# A nanobody against the helix and strand surface of a plasmid stabilization protein

The surface this nanobody covers is made of a helical stretch, a neighboring strand and a few loop residues of a plasmid stabilization protein from Flavobacterium. It mixes hydrophobic side chains with charged ones and with exposed backbone. All structures and outcomes here are computational predictions, and none has been measured by experiment.

Target sequence: MVGKIKIIFTPQVIDFLDNLVQILYKEEYFGFIESAEDYVIKIYYVIPDIIKLGIHKKTLQSLKYLGSNYIFYKSNKRTIWYIFFEKKNHNYLITSILNNHCEEAKDL

Starting nanobody: QLQLVESGGGLVQAGGSLRLSCTASGSNYDMGWFRQGPGKEREFVAYILWYTDSTYYADSVKGRFTISRDNAKNTLYLQMNSLKSEDTAVYYCAAAEFRTNSDFVWGKGTRVTVSS

The two are predicted to dock like this:
């Protein structure tokens, strides 16, 4: 997969990422809210870069409600983010994001 | 005008090792390696993101290949161990401008031949 792609985020994913900043700061993962913001914005920016690699996996049947395909982003040694999407030609709709600490991720 | 120059390819026996290098004329790019085997389409091998420690590998090379980079030299490396005949290909360095969603810039390629 090379070339220009279009990434579209569902309102649900946008809301999740906006809320994640507050959760990370409130739960003291970061001492400053700007650090939580920087962490979350990197999730936004890596999605196109990883999708270009063409390495996405088909989602397990039991998890297809999250999206038909997914990629992963290892943000540090403890946390892997799974980003689910639907693909049509060069258009990618990001439908769900969760990490390896979620119950849904146990079989990923 | 980003330019990428690969080196380090050659002929090697199965089970052997090679290290590929790619020197970039600039910095601050996500970079990686793709390869094209005889009669096949170009396929992903390994990639490293500019601003994280995140690396990605094709399943076929995990545990055998290691991608790394030396930011002081603008040089990307691919350490290839336990080589198999299936790894025979032209290996291309690729780079993408961060935050632009642009096409890859490609090097000219370096040939790796693994003999059995």
């Amino acid at each position: 997969m090379v070339g220009k792609i279009k990434i579209i985020f569902t309102p649900q994913v946008i809301d999740f990422l906006d809320n994640l900043v507050q959760i990370l700061y409130k739960e003291e993962y970061f001492g400053f809210i700007e650090s939580a913001e920087d962490y979350v914005i990197k999730i936004y920016y890596v999605i196109p870069d990883i999708i270009k690699l063409g390495i996405h996996k088909k989602t397990l049947q039991s998890l297809k409600y999250l999206g038909s395909n997914y990629i992963f982003y290892k943000s540090n040694k403890r946390t892997i983010w799974y980003i689910f999407f639907e693909k049509k030609n060069h258009n990618y709709l990001i439908t769900s994001i969760l990490n390896n600490h979620c119950e849904e991720a146990k079989d990923l | 005008q980003l330019q990428l120059v690969e080196s380090g390819g050659g002929l090697v026996q199965a089970g052997g090792s090679l290290r590929l290098s790619c020197t970039a004329s600039g910095s601050n790019y996500d970079m990686g390696w793709f390869r094209q085997g005889p009669g096949k389409e170009r396929e992903f091998v390994a990639y490293i993101l500019w601003y994280t420690d995140s690396t990605y590998y094709a399943d076929s090379v995990k545990g055998r290949f290691t991608i790394s980079r030396d930011n002081a030299k603008n040089t990307l490396y691919l350490q290839m161990n336990s080589l198999k005949s299936e790894d025979t290909a032209v290996y291309y360095c690729a780079a993408a401008e961060f935050r632009t969603n642009s096409d890859f810039v490609w090097g000219k390629g370096t040939r790796v031949t693994v003999s059995s």

Residues are numbered sequentially along each chain, without an antibody numbering scheme. Each candidate is made from the best design so far and compared with it.

## The helical face

Binder D30 sits close to target D49, one carboxylate near another. What does D30N do to this pairing?

The calculation favors it, and the substitution is carried forward. N30 forms a hydrogen bond to target D49. The likely reason for the gain is that a neutral amide of similar size removes the repulsion and offers the acid a donor.

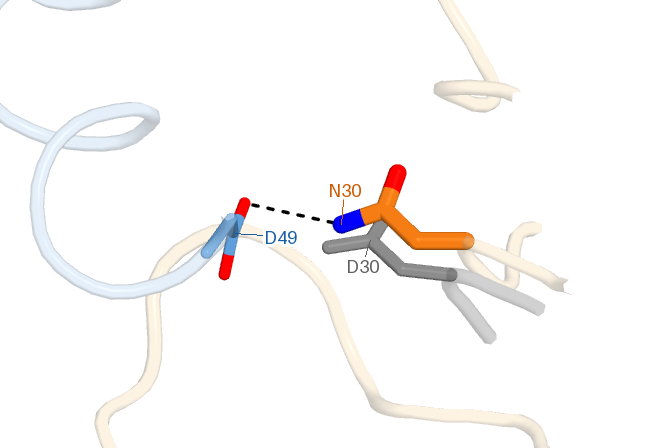
D30N beside target D49, with the old side chain in gray, the new one in orange and the target in blue. Each close-up shows one of several predicted models, with close polar atoms joined by dashes; some don't hold up in repeat predictions, and the text doesn't count them.

Binder Y51 now rests against target V46 and hydrogen-bonds to D49. How does the much smaller side chain of Y51T fare?

The calculation has no clear preference, so tyrosine stays. T51 gives up those contacts and leans on target K42, which may compensate.

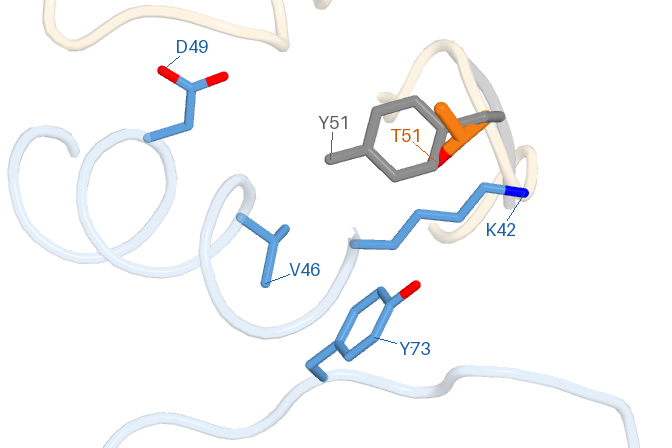
Y51T with target K42, V46, D49 and Y73.

Binder E97, another acid, only grazes target D49. Does removing its side chain with E97G matter?

The result is essentially unchanged, and E97 remains. Glycine is just as marginal a neighbor of target D49, suggesting there is little interaction here to lose or relieve.

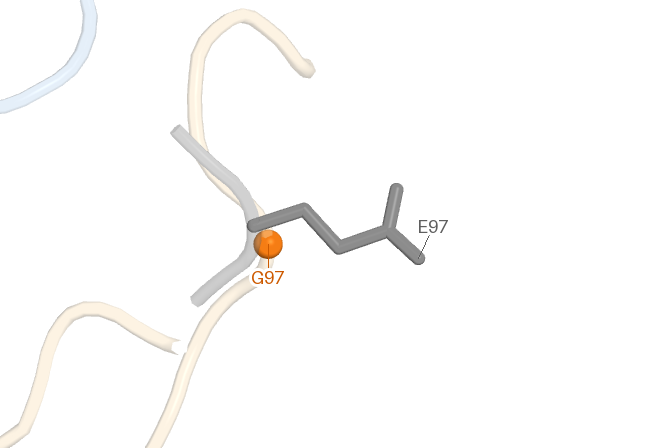
E97G, with no target residue close enough to be drawn.

## The strand edge

Binder T52 lies against target Y73. What happens when T52D puts a negative charge there?

This candidate is neither favored nor disfavored, and it is set aside. D52 keeps the packing and adds a hydrogen bond to target Y73. The cost of drawing a carboxylate partly out of water may offset that bond.

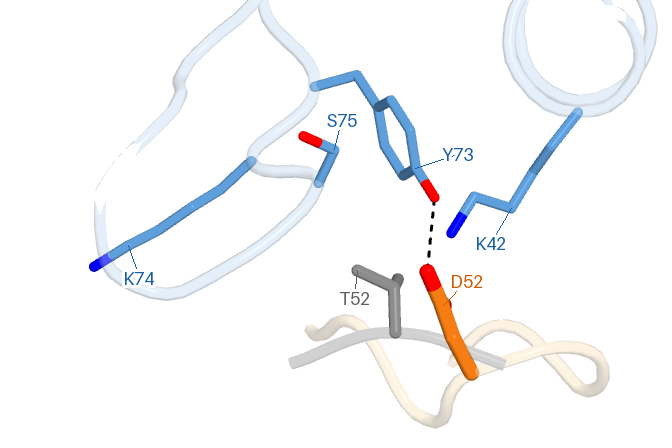
T52D with target K42, Y73, K74 and S75.

In the best design so far, binder S54 makes only slight contact with target K74. Is the added methyl group of S54T felt?

The two designs come out about level, so serine is retained. T54 hydrogen-bonds to the backbone of target K74, but serine makes that bond in the starting design, so either hydroxyl can probably serve.

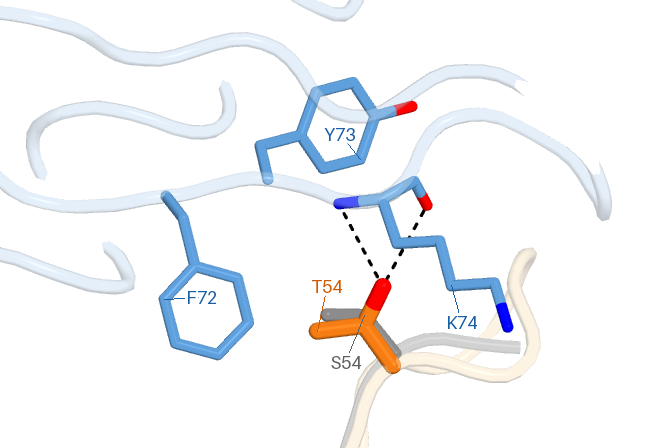
S54T with target F72, Y73 and K74.

Back at binder T52 and its contact with target Y73, what about a longer acid, T52E?

The calculation is again indifferent, and T52 stays. Like aspartate, E52 packs against target Y73 and hydrogen-bonds to it, so the extra reach appears to add nothing.

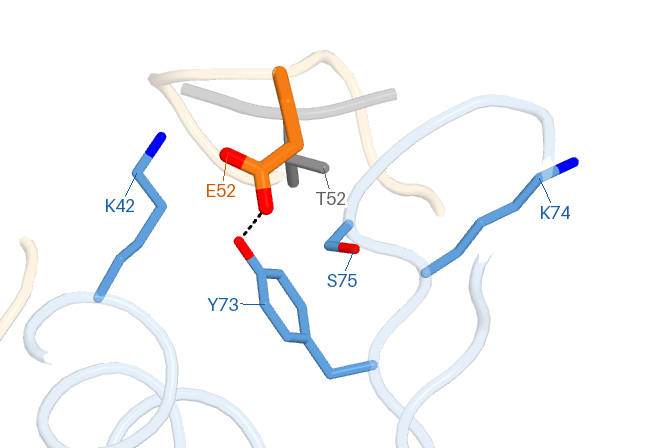
T52E with target K42, Y73, K74 and S75.

## The binder's CDR3 loop

Binder F98 currently just brushes target D49. How does F98H, with a smaller and more polar ring, compare?

It makes no appreciable difference and is not kept. H98 also stays at the fringe of target D49, apparently too loosely engaged to use its polar atoms. Next door, binder R99 gains a backbone hydrogen bond to that aspartate, without evident benefit.

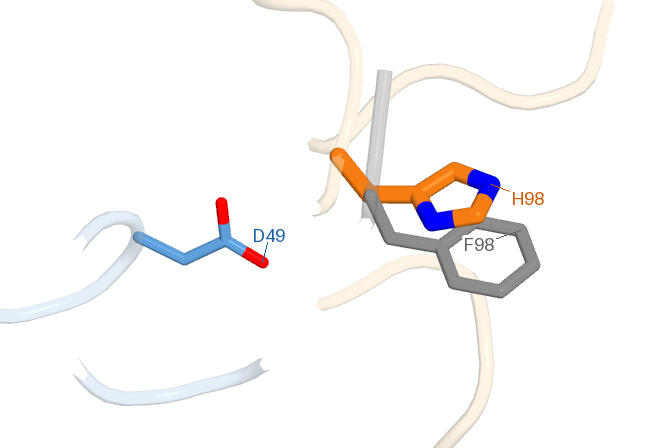
F98H near target D49.

Binder S102 hydrogen-bonds through its backbone to target K52. What follows when S102R brings in a long, positive side chain?

Neither version is preferred, leaving serine in place. R102 makes the same bond, and a main-chain contact plausibly depends little on the side chain attached.

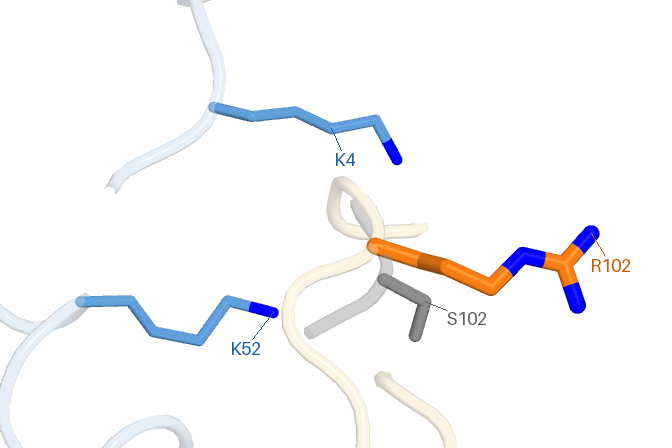
S102R with target K4 and K52.

Binder R99 lies against the ring of target Y45. Does it matter if R99Y offers that ring an aromatic partner?

The comparison is roughly a tie, and arginine remains. Y99 keeps the contact with target Y45 and adds a backbone hydrogen bond to D49. Both side chains have flat surfaces, which may make them interchangeable here.

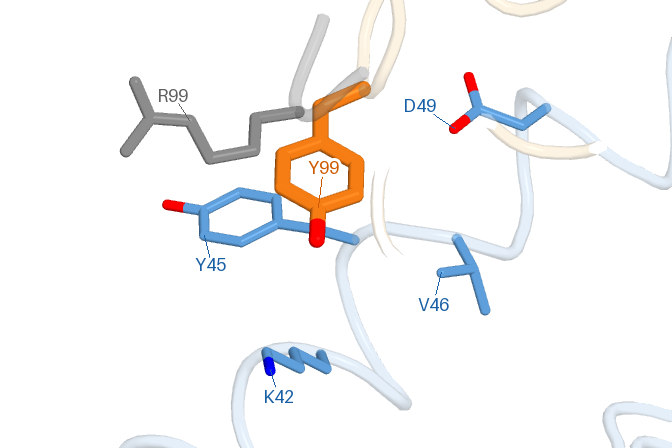
R99Y with target K42, Y45, V46 and D49.

## Where helix and strand meet the binder's CDR2 region

Binder Y47 presses on target L53. How does Y47L, which pairs leucine with leucine, turn out?

It is disfavored by the calculation, so Y47 is kept. L47 still touches target L53, and the contacts alone do not explain the loss. The tyrosine's broad ring or its hydroxyl may supply something leucine cannot.

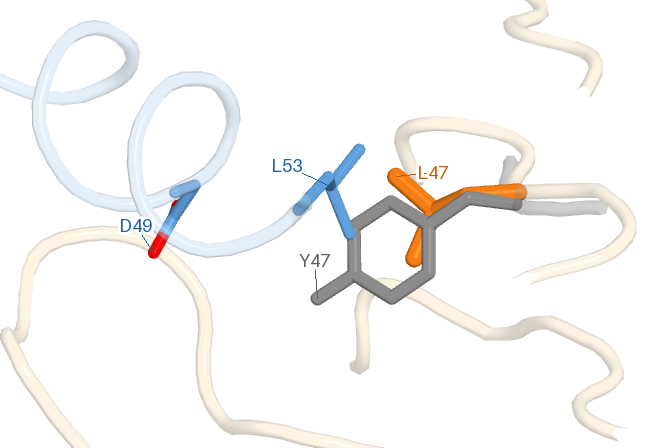
Y47L with target D49 and L53.

Binder D53 has no persistent contact with the target. What comes of placing a large indole there with D53W?

The outcome hardly moves, and D53 stays. W53 finds no lasting partner either, presumably because this position is poorly placed to reach the target.

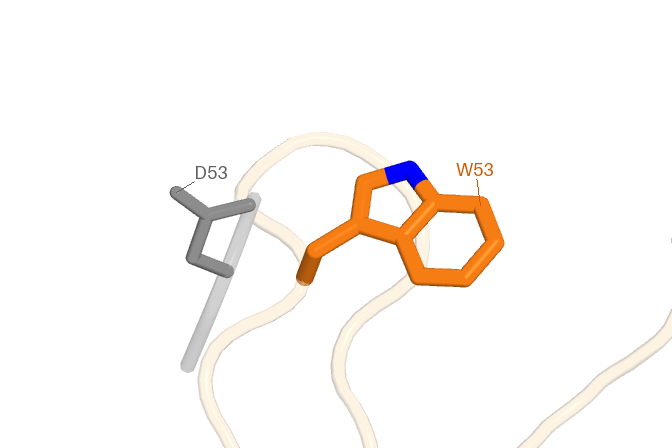
D53W, with the old binder laid onto the new pose and no target residue close enough to be drawn.

Binder Y51 still touches target V46 and hydrogen-bonds to D49. What does the same indole do here, as Y51W?

This substitution is favored by the calculation and joins N30 in the best design so far. W51 gives up the bond to target D49, but packs against K42, V46 and Y73 and hydrogen-bonds to Y73. The larger ring probably helps by spanning helix and strand.

The neighbors adjust too, and may contribute. Binder F34 now meets target L53, and binder Y47 gains packing and a hydrogen bond with target D49, while binder T52 loses its packing against target Y73.

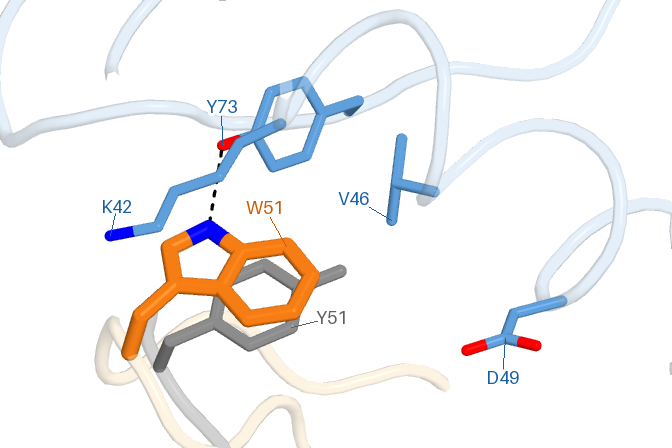
Y51W with target K42, V46, D49 and Y73.

With binder W51 lying across target K42, V46 and Y73, how is the small hydroxyl side chain of W51S received?

The calculation strongly disfavors it, and tryptophan stays. S51 holds no stable contact with the target. Binder Y47 also loses its packing against target I50, as does binder Y56 against target L53, so removing the indole seems to loosen the surrounding interface.

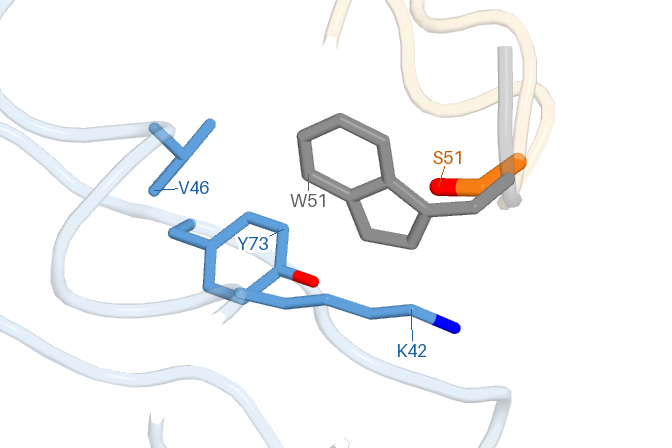
W51S with target K42, V46 and Y73.

Binder L49 also sits against target V46 and Y73. What is the effect of L49G, which leaves no side chain?

This candidate is heavily disfavored and is dropped. G49 has no lasting target contact, and the binder shifts its pose. Binder W51 picks up target Y45 and binder T52 regains target Y73, but binder F34 parts from target L53 and binder Y47 from target D49. Leucine likely acts as a hydrophobic filler that sets how the nanobody sits, and glycine's flexibility may add to the loss.

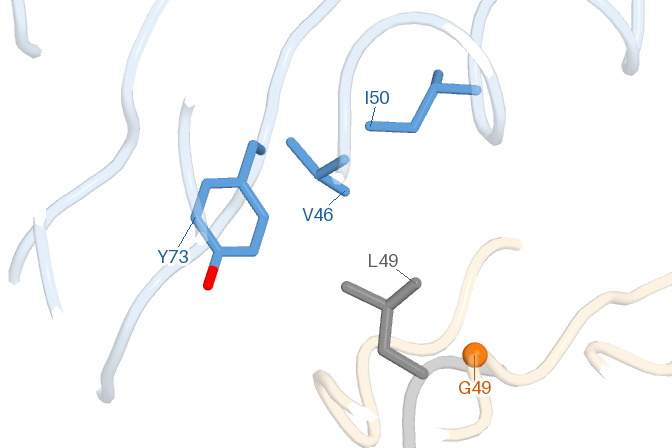
L49G with target V46, I50 and Y73.

Binder W51 combines packing on target K42, V46 and Y73 with a hydrogen bond to Y73. Glutamine can also form hydrogen bonds, so where does W51Q land?

It is disfavored by a wide margin, and W51 is retained. Q51 bonds to target K42 but loses the indole's contacts, and binder Y47 comes away from target D49 and I50. A polar link apparently cannot replace the broad ring. Threonine's earlier tie is with tyrosine, which lacks tryptophan's spread of contacts and so presumably has less to lose.

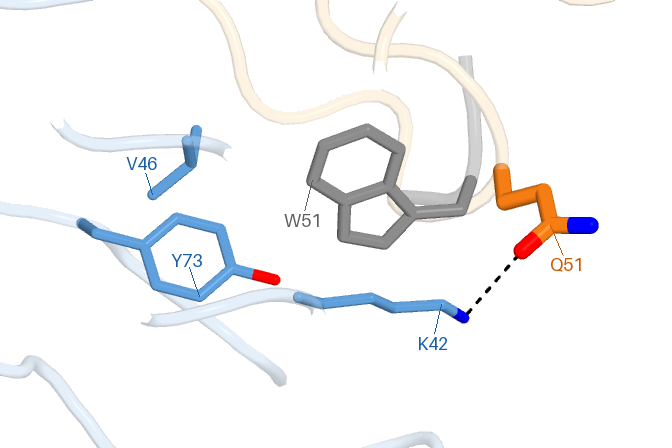
W51Q with target K42, V46 and Y73.

Beside the tryptophan, binder T52 now only skims target K74 and S75. What does an amide do there, in T52N?

The calculation favors this candidate, and it is kept. N52 hydrogen-bonds to the backbone of target K74 and S75, which probably outweighs the lost contact between binder Y47 and target I50. An amide both donates and accepts hydrogen bonds, a good match for exposed backbone. The acids at this position were tried beside Y51, however, so they are not a clean comparison.

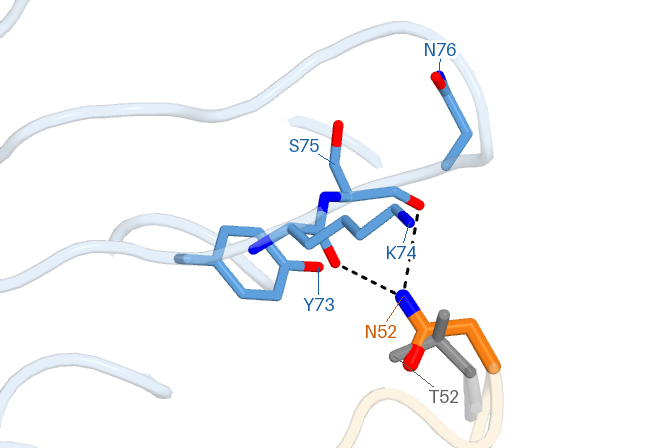
T52N with target Y73, K74, S75 and N76.

## The whole interface

The best design overall carries D30N, Y51W and T52N. The calculation strongly favors it over the start, and its interface is predicted with confidence.

Final nanobody: QLQLVESGGGLVQAGGSLRLSCTASGSNYNMGWFRQGPGKEREFVAYILWWNDSTYYADSVKGRFTISRDNAKNTLYLQMNSLKSEDTAVYYCAAAEFRTNSDFVWGKGTRVTVSS

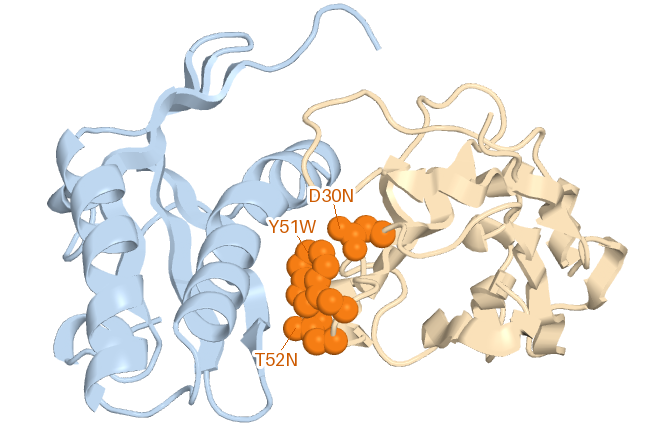
The final complex, with the target in pale blue, the binder in pale orange and the side chains that differ from the start as orange spheres.

The predictions favor a hydrophobic center over target V46 and Y73, supplied by leucine at binder position 49 and tryptophan at 51. They prefer tyrosine to leucine at binder position 47, where it reaches target D49 and L53. Binder F34, F44 and Y56 also cover the patch around target L53, though no substitution tests them.

Around that center, the predictions favor neutral amides: asparagine at binder position 30 for target D49, and at binder position 52 for the strand backbone. The substitutions tried at binder positions 53, 54, 97, 98, 99 and 102 change little, and an added hydrogen bond does not by itself ensure a gain. For predicted binding, the things to avoid in the binder are an acid at 30, loss of the side chain at 49, and a smaller or polar replacement for the tryptophan at 51.